# Shaping a nanobody against HisIE

The starting design is a 123-residue nanobody set against the bifunctional histidine biosynthesis protein HisIE from Lentilactobacillus, possibly a single domain of it. All structures and binding effects here are predicted by computer, not measured at the bench.

Target sequence: MVPTIVVDDKTDQVLMMAYVNEESYQLSLKTMQTWFWSRSRKELWHKGETSGNTQQIVAIQIDCDEDTLLMRVIPAGPACHTGHTSCFYRTVVDKNQEE

Starting nanobody: QVQLVESGGGLVQAGGSLRLSCAASESTFSEIIMGWFRQAPGPEREFVATISSSGGSTYYRNSVKGRFTISRDNAKNTVYLQMNNMKPEDTAVYYCAALKIPPGSRFAARVYWGQGTQVTVSS

Computed backbone of the complex, before any changes:
Amino acid sequence: MVPTIVVDDKTDQVLMMAYVNEESYQLSLKTMQTWFWSRSRKELWHKGETSGNTQQIVAIQIDCDEDTLLMRVIPAGPACHTGHTSCFYRTVVDKNQEE
Amino acid sequence: QVQLVESGGGLVQAGGSLRLSCAASESTFSEIIMGWFRQAPGPEREFVATISSSGGSTYYRNSVKGRFTISRDNAKNTVYLQMNNMKPEDTAVYYCAALKIPPGSRFAARVYWGQGTQVTVSS
């Protein structure tokens, strides 16, 4: 099971991170859409199955240590269930805000 | 590099049938996953069907199950989409897609797309 970063292929914006196991990876390949493994629910999940906010895979990349995936996608809508384009919409620290 | 050329699109009346073909320029065609996607007037290209490299496994969008059949002929480097009992909502540009993943490769998988073929279903 590996962490997977999802990136908008057009904007380079990081959209979300989730986990992929062997089964969800094979489903992602077969459908060319993102599938994940939910650790909390212990089940496969097809991103956008209910909402229609699916993520069409354009490329899959692997990091130098081969333990993390990056999936470049064309999103059909917001990646975050809150309605935000990206799940990374809250700022904890911003080094450009010198305090 | 995979080049994909779709054919077989056109105008069909509701309830009718069409068969799409996609020819691939790829010497390792028997090792790649093939699929069909479509894009109606509107925002996104949607998944229709995929088929494993051997042809032994297929996967379909729920709205087309029982009406559409994906198949492949690895000797001819061709994938097909047989579309039966067509509905106006099936009207779209249909795209062939190929997912190439070298076995044991450190490099990422890549999806290749055809230019698309228009399918129009009149009511």
């Amino acid at each position: 099971m590996v962490p997977t970063i999802v990136v908008d292929d057009k904007t380079d914006q990081v959209l979300m991170m989730a986990y992929v196991n062997e089964e969800s990876y094979q489903l992602s390949l077969k459908t060319m859409q993102t599938w994940f493994w939910s650790r909390s629910r212990k089940e496969l999940w097809h991103k956008g199955e209910t909402s229609g906010n699916t993520q069409q895979i354009v490329a899959i990349q692997i990091d130098c240590d081969e333990d993390t995936l990056l999936m470049r996608v064309i999103p059909a809508g917001p990646a975050c269930h809150t309605g935000h384009t990206s799940c990374f919409y809250r700022t904890v620290v911003d080094k450009n805000q010198e305090e | 590099q995979v080049q994909l050329v779709e054919s077989g699109g056109g105008l069909v009346q509701a309830g009718g049938s069409l068969r799409l073909s996609c020819a691939a320029s790829e010497s390792t065609f028997s090792e790649i996953i093939m699929g069909w996607f479509r894009q109606a007037p509107g925002p996104e290209r949607e998944f229709v069907a995929t088929i494993s490299s051997s042809g032994g496994s297929t996967y379909y969008r729920n709205s087309v199950k029982g009406r559409f059949t994906i198949s492949r002929d690895n000797a001819k480097n061709t994938v097909y989409l047989q579309m039966n009992n067509m509905k106006p909502e099936d009207t779209a540009v249909y795209y062939c897609a190929a997912l190439k993943i070298p076995p044991g490769s450190r490099f990422a998988a890549r999806v290749y797309w055809g230019q698309g073929t228009q399918v129009t279903v009149s009511s």

Residues are numbered sequentially along each chain, not by an antibody scheme. The nanobody's CDR3 lies along a target strand, with Ala109 and Val111 making backbone hydrogen bonds to the target's Ile60 and Val58. CDR1, CDR2 and part of the framework cover the target's Leu29 to Gln33. Each round alters the working design, the best so far, and every swap is in the nanobody.

## CDR3 and the strand edge

The first round is I33V/R106H/V111I. Ile33 rests on the target's Leu29, Arg106 forms a salt bridge with its Glu66, and Val111 sits against its Met32, Ile57 and Val58. The predicted verdict is detrimental. No reliable binding arrangement emerges, and the lost charge or extra bulk at the strand could be responsible.

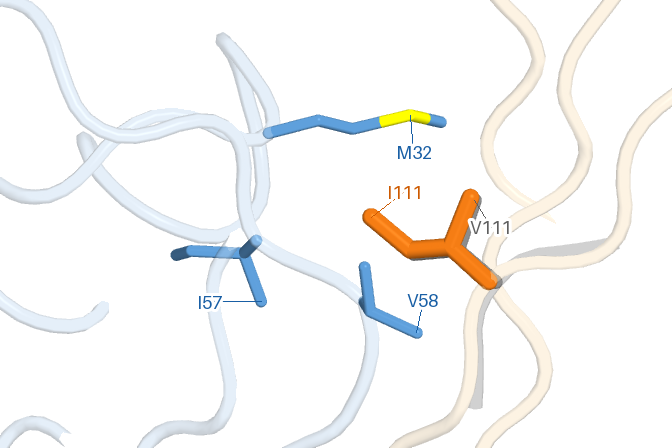
V111I beside the target's Met32, Ile57 and Val58, with the old side chain gray, the new one orange and target residues blue. These views use one predicted model apiece and draw its polar contacts as dashes; only those that persist from model to model count as bonds in the text.

I33F/A109V changes the residues lying against the target's Leu29 and Ile60, respectively. Predicted affinity comes out behind the working design, with the placement uncertain. Both side chains grow, so crowding is plausible.

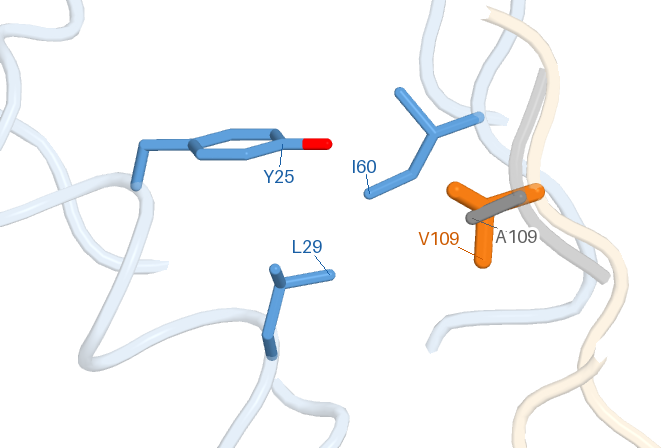
A109V with the target's Tyr25, Leu29 and Ile60.

L99H/I101Q replaces Leu99, which contacts the target's Leu29 and Met32, and Ile101, which grazes that leucine. Modelled binding declines, and the complex is poorly defined. Polar histidine may be a poor partner for two greasy side chains.

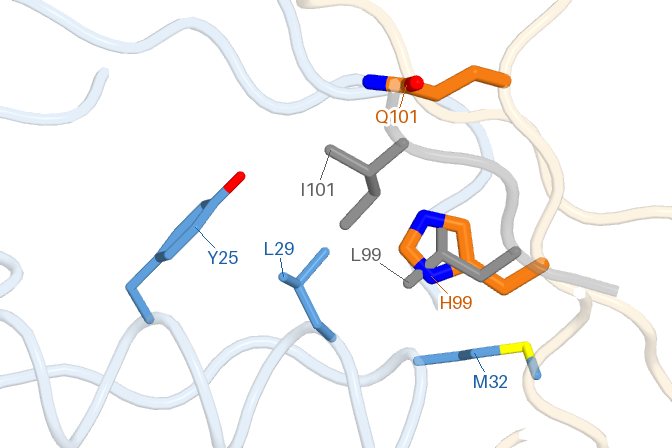
L99H/I101Q near the target's Tyr25, Leu29 and Met32.

In S53P/F107Y/A108V, Ser53 and Phe107 have no steady contacts, while Ala108 brushes the target's Ile60 and Gln61. Per the model, binding stays about level, and the swaps are not kept. Tyr107 gains a backbone hydrogen bond to the target's Tyr25 and nestles among Tyr25, Ile62 and Leu69. Val108 touches only lightly and Pro53 stays clear. The contacts don't explain why nothing is gained.

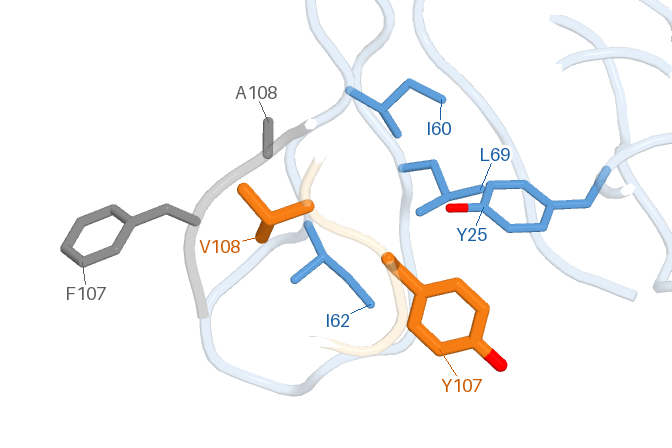
F107Y/A108V with the target's Tyr25, Ile60, Ile62 and Leu69, the old binder overlaid on the new pose.

## Around the target's Leu29 to Met32

T50V/L99F/R106H alters Thr50, which hydrogen-bonds to the backbone of the target's Lys30 and touches Thr31, along with Leu99's hydrophobic contact and Arg106's salt bridge. The computed effect is harmful, leaving no trustworthy pose. Valine lacks the hydroxyl and histidine is mostly uncharged, so two polar links may go at once.

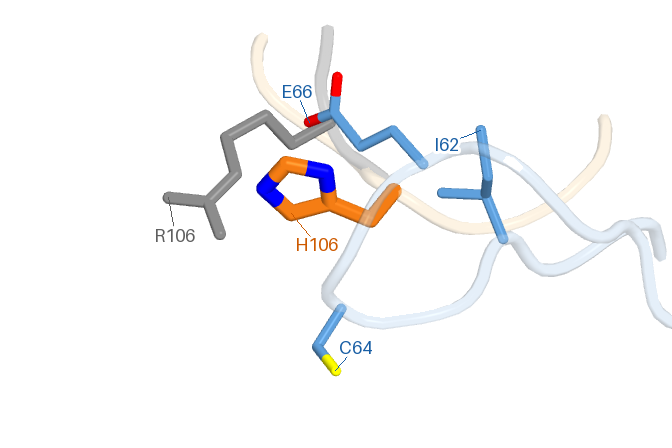
R106H overlaid on the earlier pose, near the target's Ile62, Cys64 and Glu66.

Y59N/I101M/V111Y swaps Tyr59, which leans on the target's Thr31, the lightly engaged Ile101, and Val111 at the strand. Expected affinity falls short, and the model cannot place the nanobody with confidence. A tyrosine ring may be too large for Val111's niche.

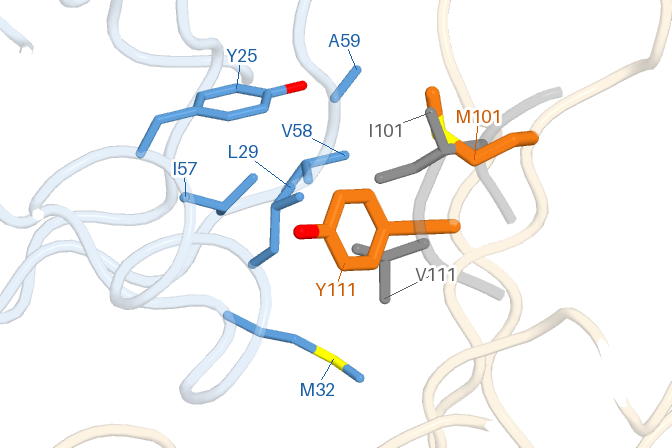
V111Y and I101M overlaid on the earlier pose, with the target's Tyr25, Leu29, Met32, Ile57, Val58 and Ala59.

Next is M34W/A109L. Met34 skims the target's Met32, and Ala109 pairs with its Ile60. Predicted binding weakens, with no clear docking. Position 34 usually points into a nanobody's core, where tryptophan could strain the fold, and leucine may crowd the strand.

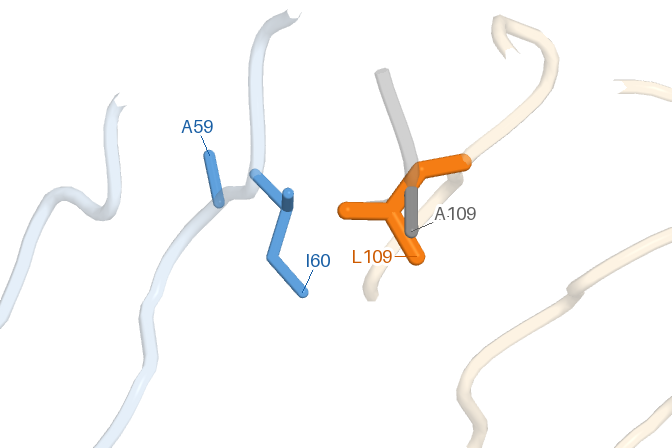
A109L overlaid on the earlier pose, beside the target's Ala59 and Ile60.

I33R/T50K puts positive charges where Ile33 meets the target's Leu29 and Thr50 meets its Lys30 and Thr31. Binding moves downward in the model, and the arrangement is unresolved. Repulsion from the target's Lys30 is one possible cause.

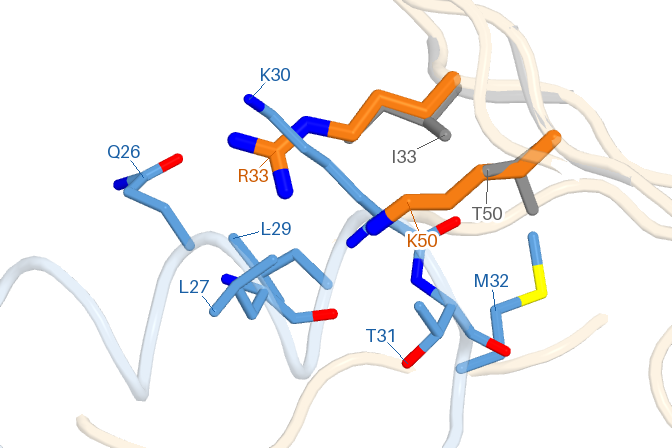
I33R/T50K overlaid on the earlier pose, with the target's Gln26, Leu27 and Leu29 through Met32.

I101V/V111Y trims Ile101, at the fringe of the target's Leu29, and enlarges Val111, beside its Met32, Ile57 and Val58. The prediction is unfavorable, without a dependable pose. Tyr111 is shared with an earlier loss, which makes it a suspect, though it is never tested alone.

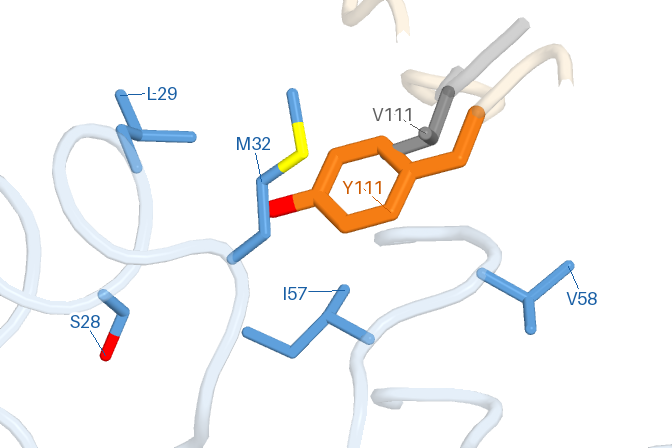
V111Y among the target's Ser28, Leu29, Met32, Ile57 and Val58.

## The CDR margins and the Met32 patch

M34L/P102Y changes Met34, in slight contact with the target's Met32, and Pro102, which has no steady partner. Computed affinity trails the working design, and the nanobody finds no convincing seat. The old contacts offer little explanation.

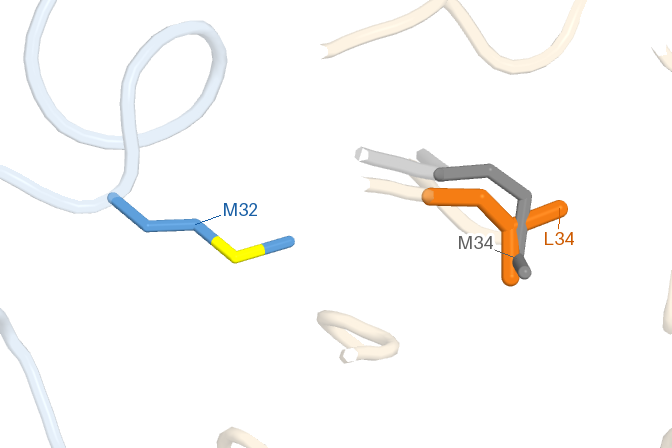
M34L next to the target's Met32.

I101V/R110T shortens two residues that only graze the target, at Leu29 and Val58 respectively. Modelled binding drops, and the pose is uncertain. Such faint contacts don't account for it, though CDR3's own shape might be affected.

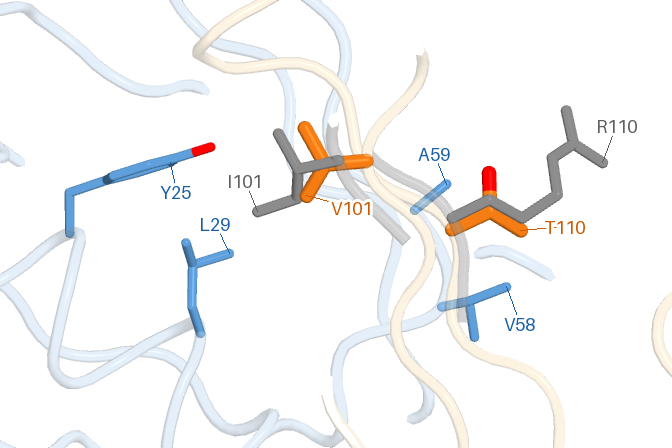
I101V/R110T with the target's Tyr25, Leu29, Val58 and Ala59.

Y59Q/L99F removes the ring lying on the target's Thr31 and adds one at the position facing its Leu29 and Met32. The model expects weaker binding and gives no firm placement. Glutamine may cover too little surface, or phenylalanine may need too much room.

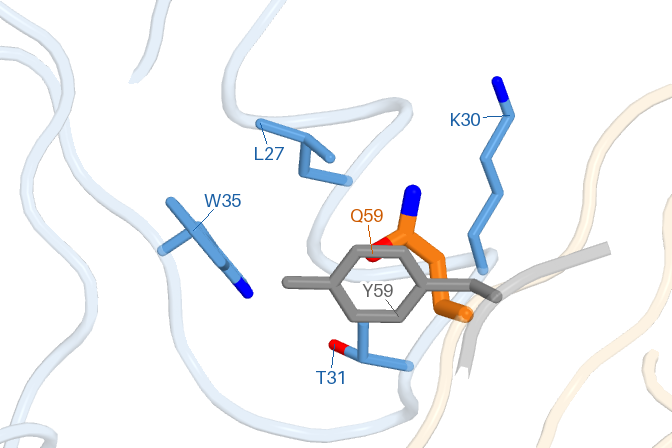
Y59Q near the target's Leu27, Lys30, Thr31 and Trp35.

G35Y/A98Y/L99F introduces three rings around the target's Met32, which Gly35 and Ala98 brush and Leu99 contacts fully. The forecast is a loss, again with no settled complex. So much bulk probably overfills the space or disturbs the nanobody's fold.

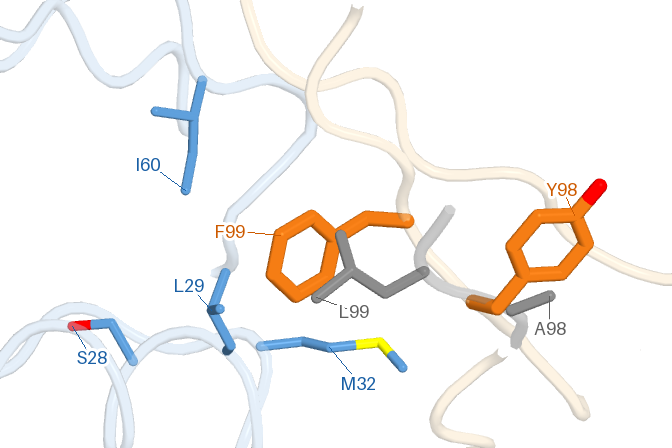
L99F and A98Y overlaid on the earlier pose, with the target's Ser28, Leu29, Met32 and Ile60.

I101Q/A108V revisits two light contacts, Ile101 with the target's Leu29 and Ala108 with its Ile60 and Gln61. Predicted affinity comes out ahead, and this becomes the working design. Gln101 now skims the target's Tyr25 and Leu29, and Val108 its Tyr25, Ile60 and Ile62. Together they may fill the rim better. The result also suggests that His99 was the trouble in L99H/I101Q.

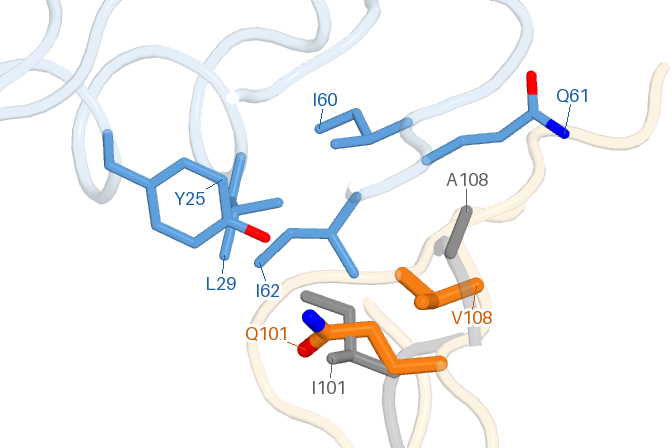
I101Q/A108V with the target's Tyr25, Leu29, Ile60, Gln61 and Ile62.

E31K/P102D changes two nanobody residues with no steady target contact. Modelled binding improves, and both are carried forward. Neither new residue makes a steady contact either, so any benefit is presumably indirect, perhaps through loop shape or charge distribution.

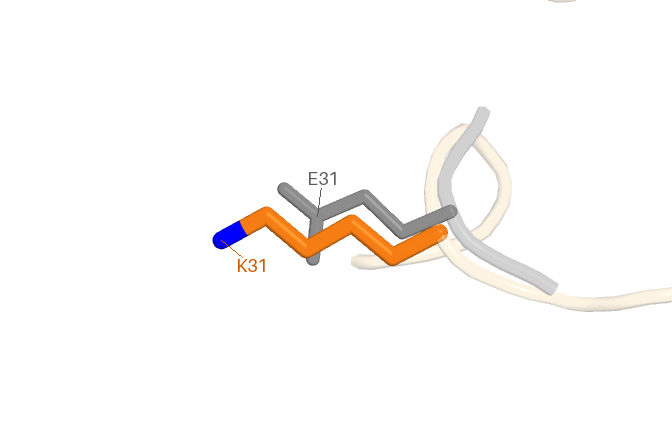
E31K, with no target residue close enough to draw.

## CDR1, CDR2 and the face around the target's Lys30

I33L/L99Y alters Ile33, now only glancing off the target's Leu29 and Met32, and Leu99, which presses against both. Computed binding moves sharply downward, with no credible pose. Every variant with a ring at position 99 has lost, which suggests a tight space, although other swaps always came along.

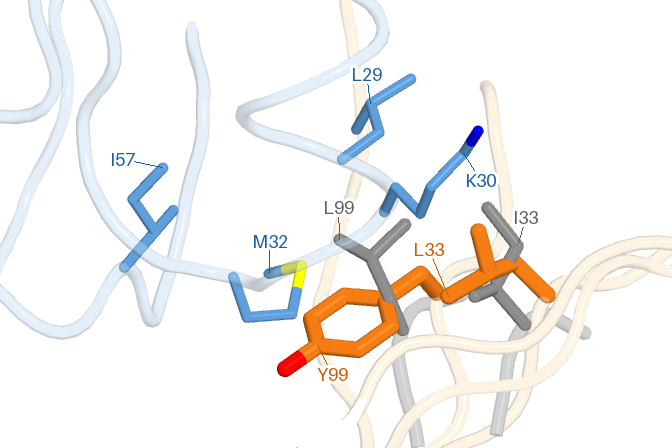
I33L/L99Y with the target's Leu29, Lys30, Met32 and Ile57.

I33V/S54D/S57Y changes that same Ile33, the unengaged Ser54, and Ser57, which brushes the target's Lys30. The predicted benefit is large, and all three join the working design. The pose shifts: Val33 fits against the target's Lys30, Thr31 and Met32, Asp54 forms a salt bridge with Lys30, and Tyr57 covers Leu27, Lys30 and Thr31. The nanobody's Thr50 loses its hold on that lysine, while its framework picks up the target's Lys10 and Ile74. Pairing the lysine's charge while shielding its hydrocarbon stem probably helps, but no single swap can take the credit.

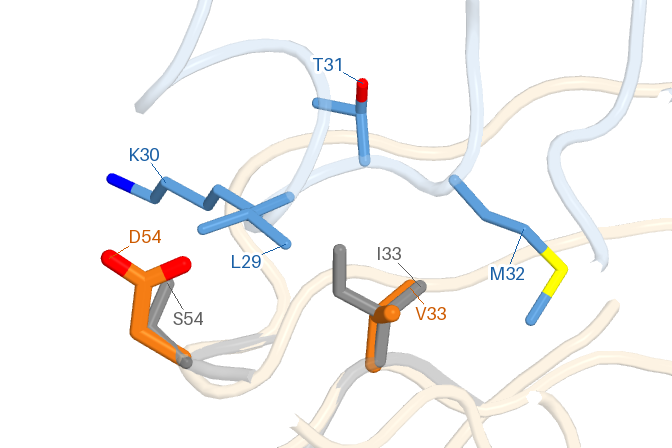
I33V and S54D with the target's Leu29 through Met32, the old binder overlaid on the new pose.

V33W/Y59Q replaces the newly seated Val33 and Tyr59, which now touches the target's Thr31, Gln33 and His46. Expected affinity falls far behind. The pose shifts, Trp33 retains only the target's Lys30, and Gln59 just reaches it. Framework contacts with the target's Lys10 and Ile74 disappear. Tryptophan may wedge the surfaces apart while glutamine gives up the ring's broad coverage.

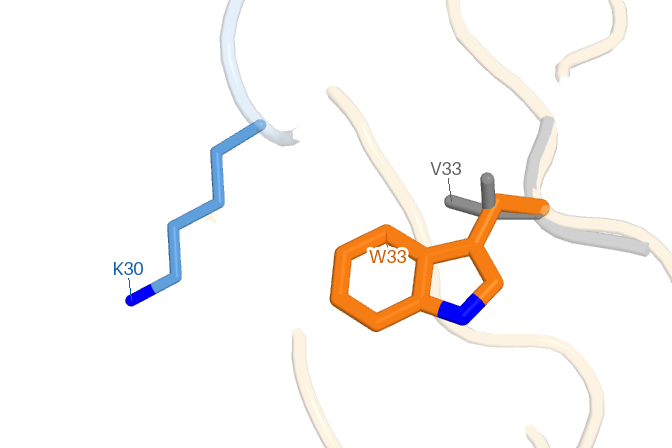
V33W beside the target's Lys30, the old binder overlaid on the new pose.

## The strand and the Tyr25 patch

F107Y/V111P changes Phe107, by now nestled among the target's Tyr25, Ile62 and Leu69, and Val111, backbone-bonded to its Val58. Predicted binding declines steeply. Tyr107 keeps those neighbors and adds a backbone hydrogen bond to Tyr25. Pro111 touches the target's Val58 and Ala59, but the strand hydrogen bond is gone. Proline has no backbone NH to donate, making it the likelier culprit, especially since Tyr107 appeared in a neutral variant earlier.

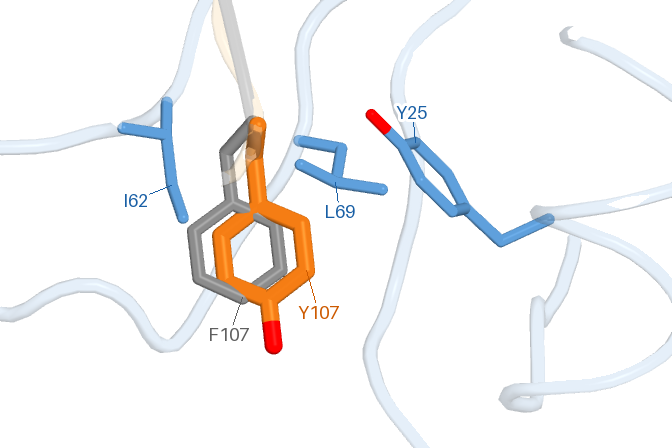
F107Y with the target's Tyr25, Ile62 and Leu69.

## What this target wants

The best design carries E31K/I33V/S54D/S57Y/I101Q/P102D/A108V. It is predicted to bind far better than the start, with a confidently modelled interface.

Final nanobody: QVQLVESGGGLVQAGGSLRLSCAASESTFSKIVMGWFRQAPGPEREFVATISSDGGYTYYRNSVKGRFTISRDNAKNTVYLQMNNMKPEDTAVYYCAALKQDPGSRFVARVYWGQGTQVTVSS

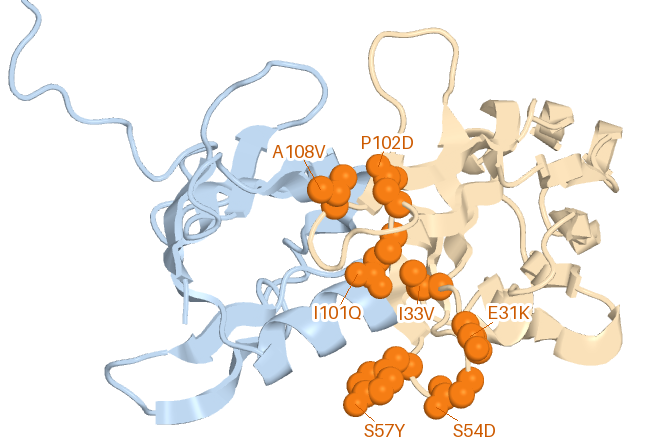
The final complex, with the target pale blue, the nanobody pale orange and side chains that differ from the start as orange spheres.

The predictions favor a CDR3 that pairs with the target's strand, using small Ala109 at Ile60 and Val111 at Val58. Around that pairing, aliphatic Leu99 meets the target's Leu29, Met32 and Ile57, aromatic Phe107 covers its Tyr25, Ile62 and Leu69, and Arg106 forms a salt bridge, now with its Glu22.

At the target's Lys30 to Met32, they favor compact Val33, acidic Asp54 and broad tyrosine rings at nanobody positions 57 and 59, supported by framework contacts from Phe37, Phe47 and Trp113.

They disfavor rings at nanobody positions 33 and 99, extra bulk at 109 and 111, proline in the paired strand, and positive charges facing the target's Lys30. Because the swaps always came in groups, these preferences are inferences from combinations.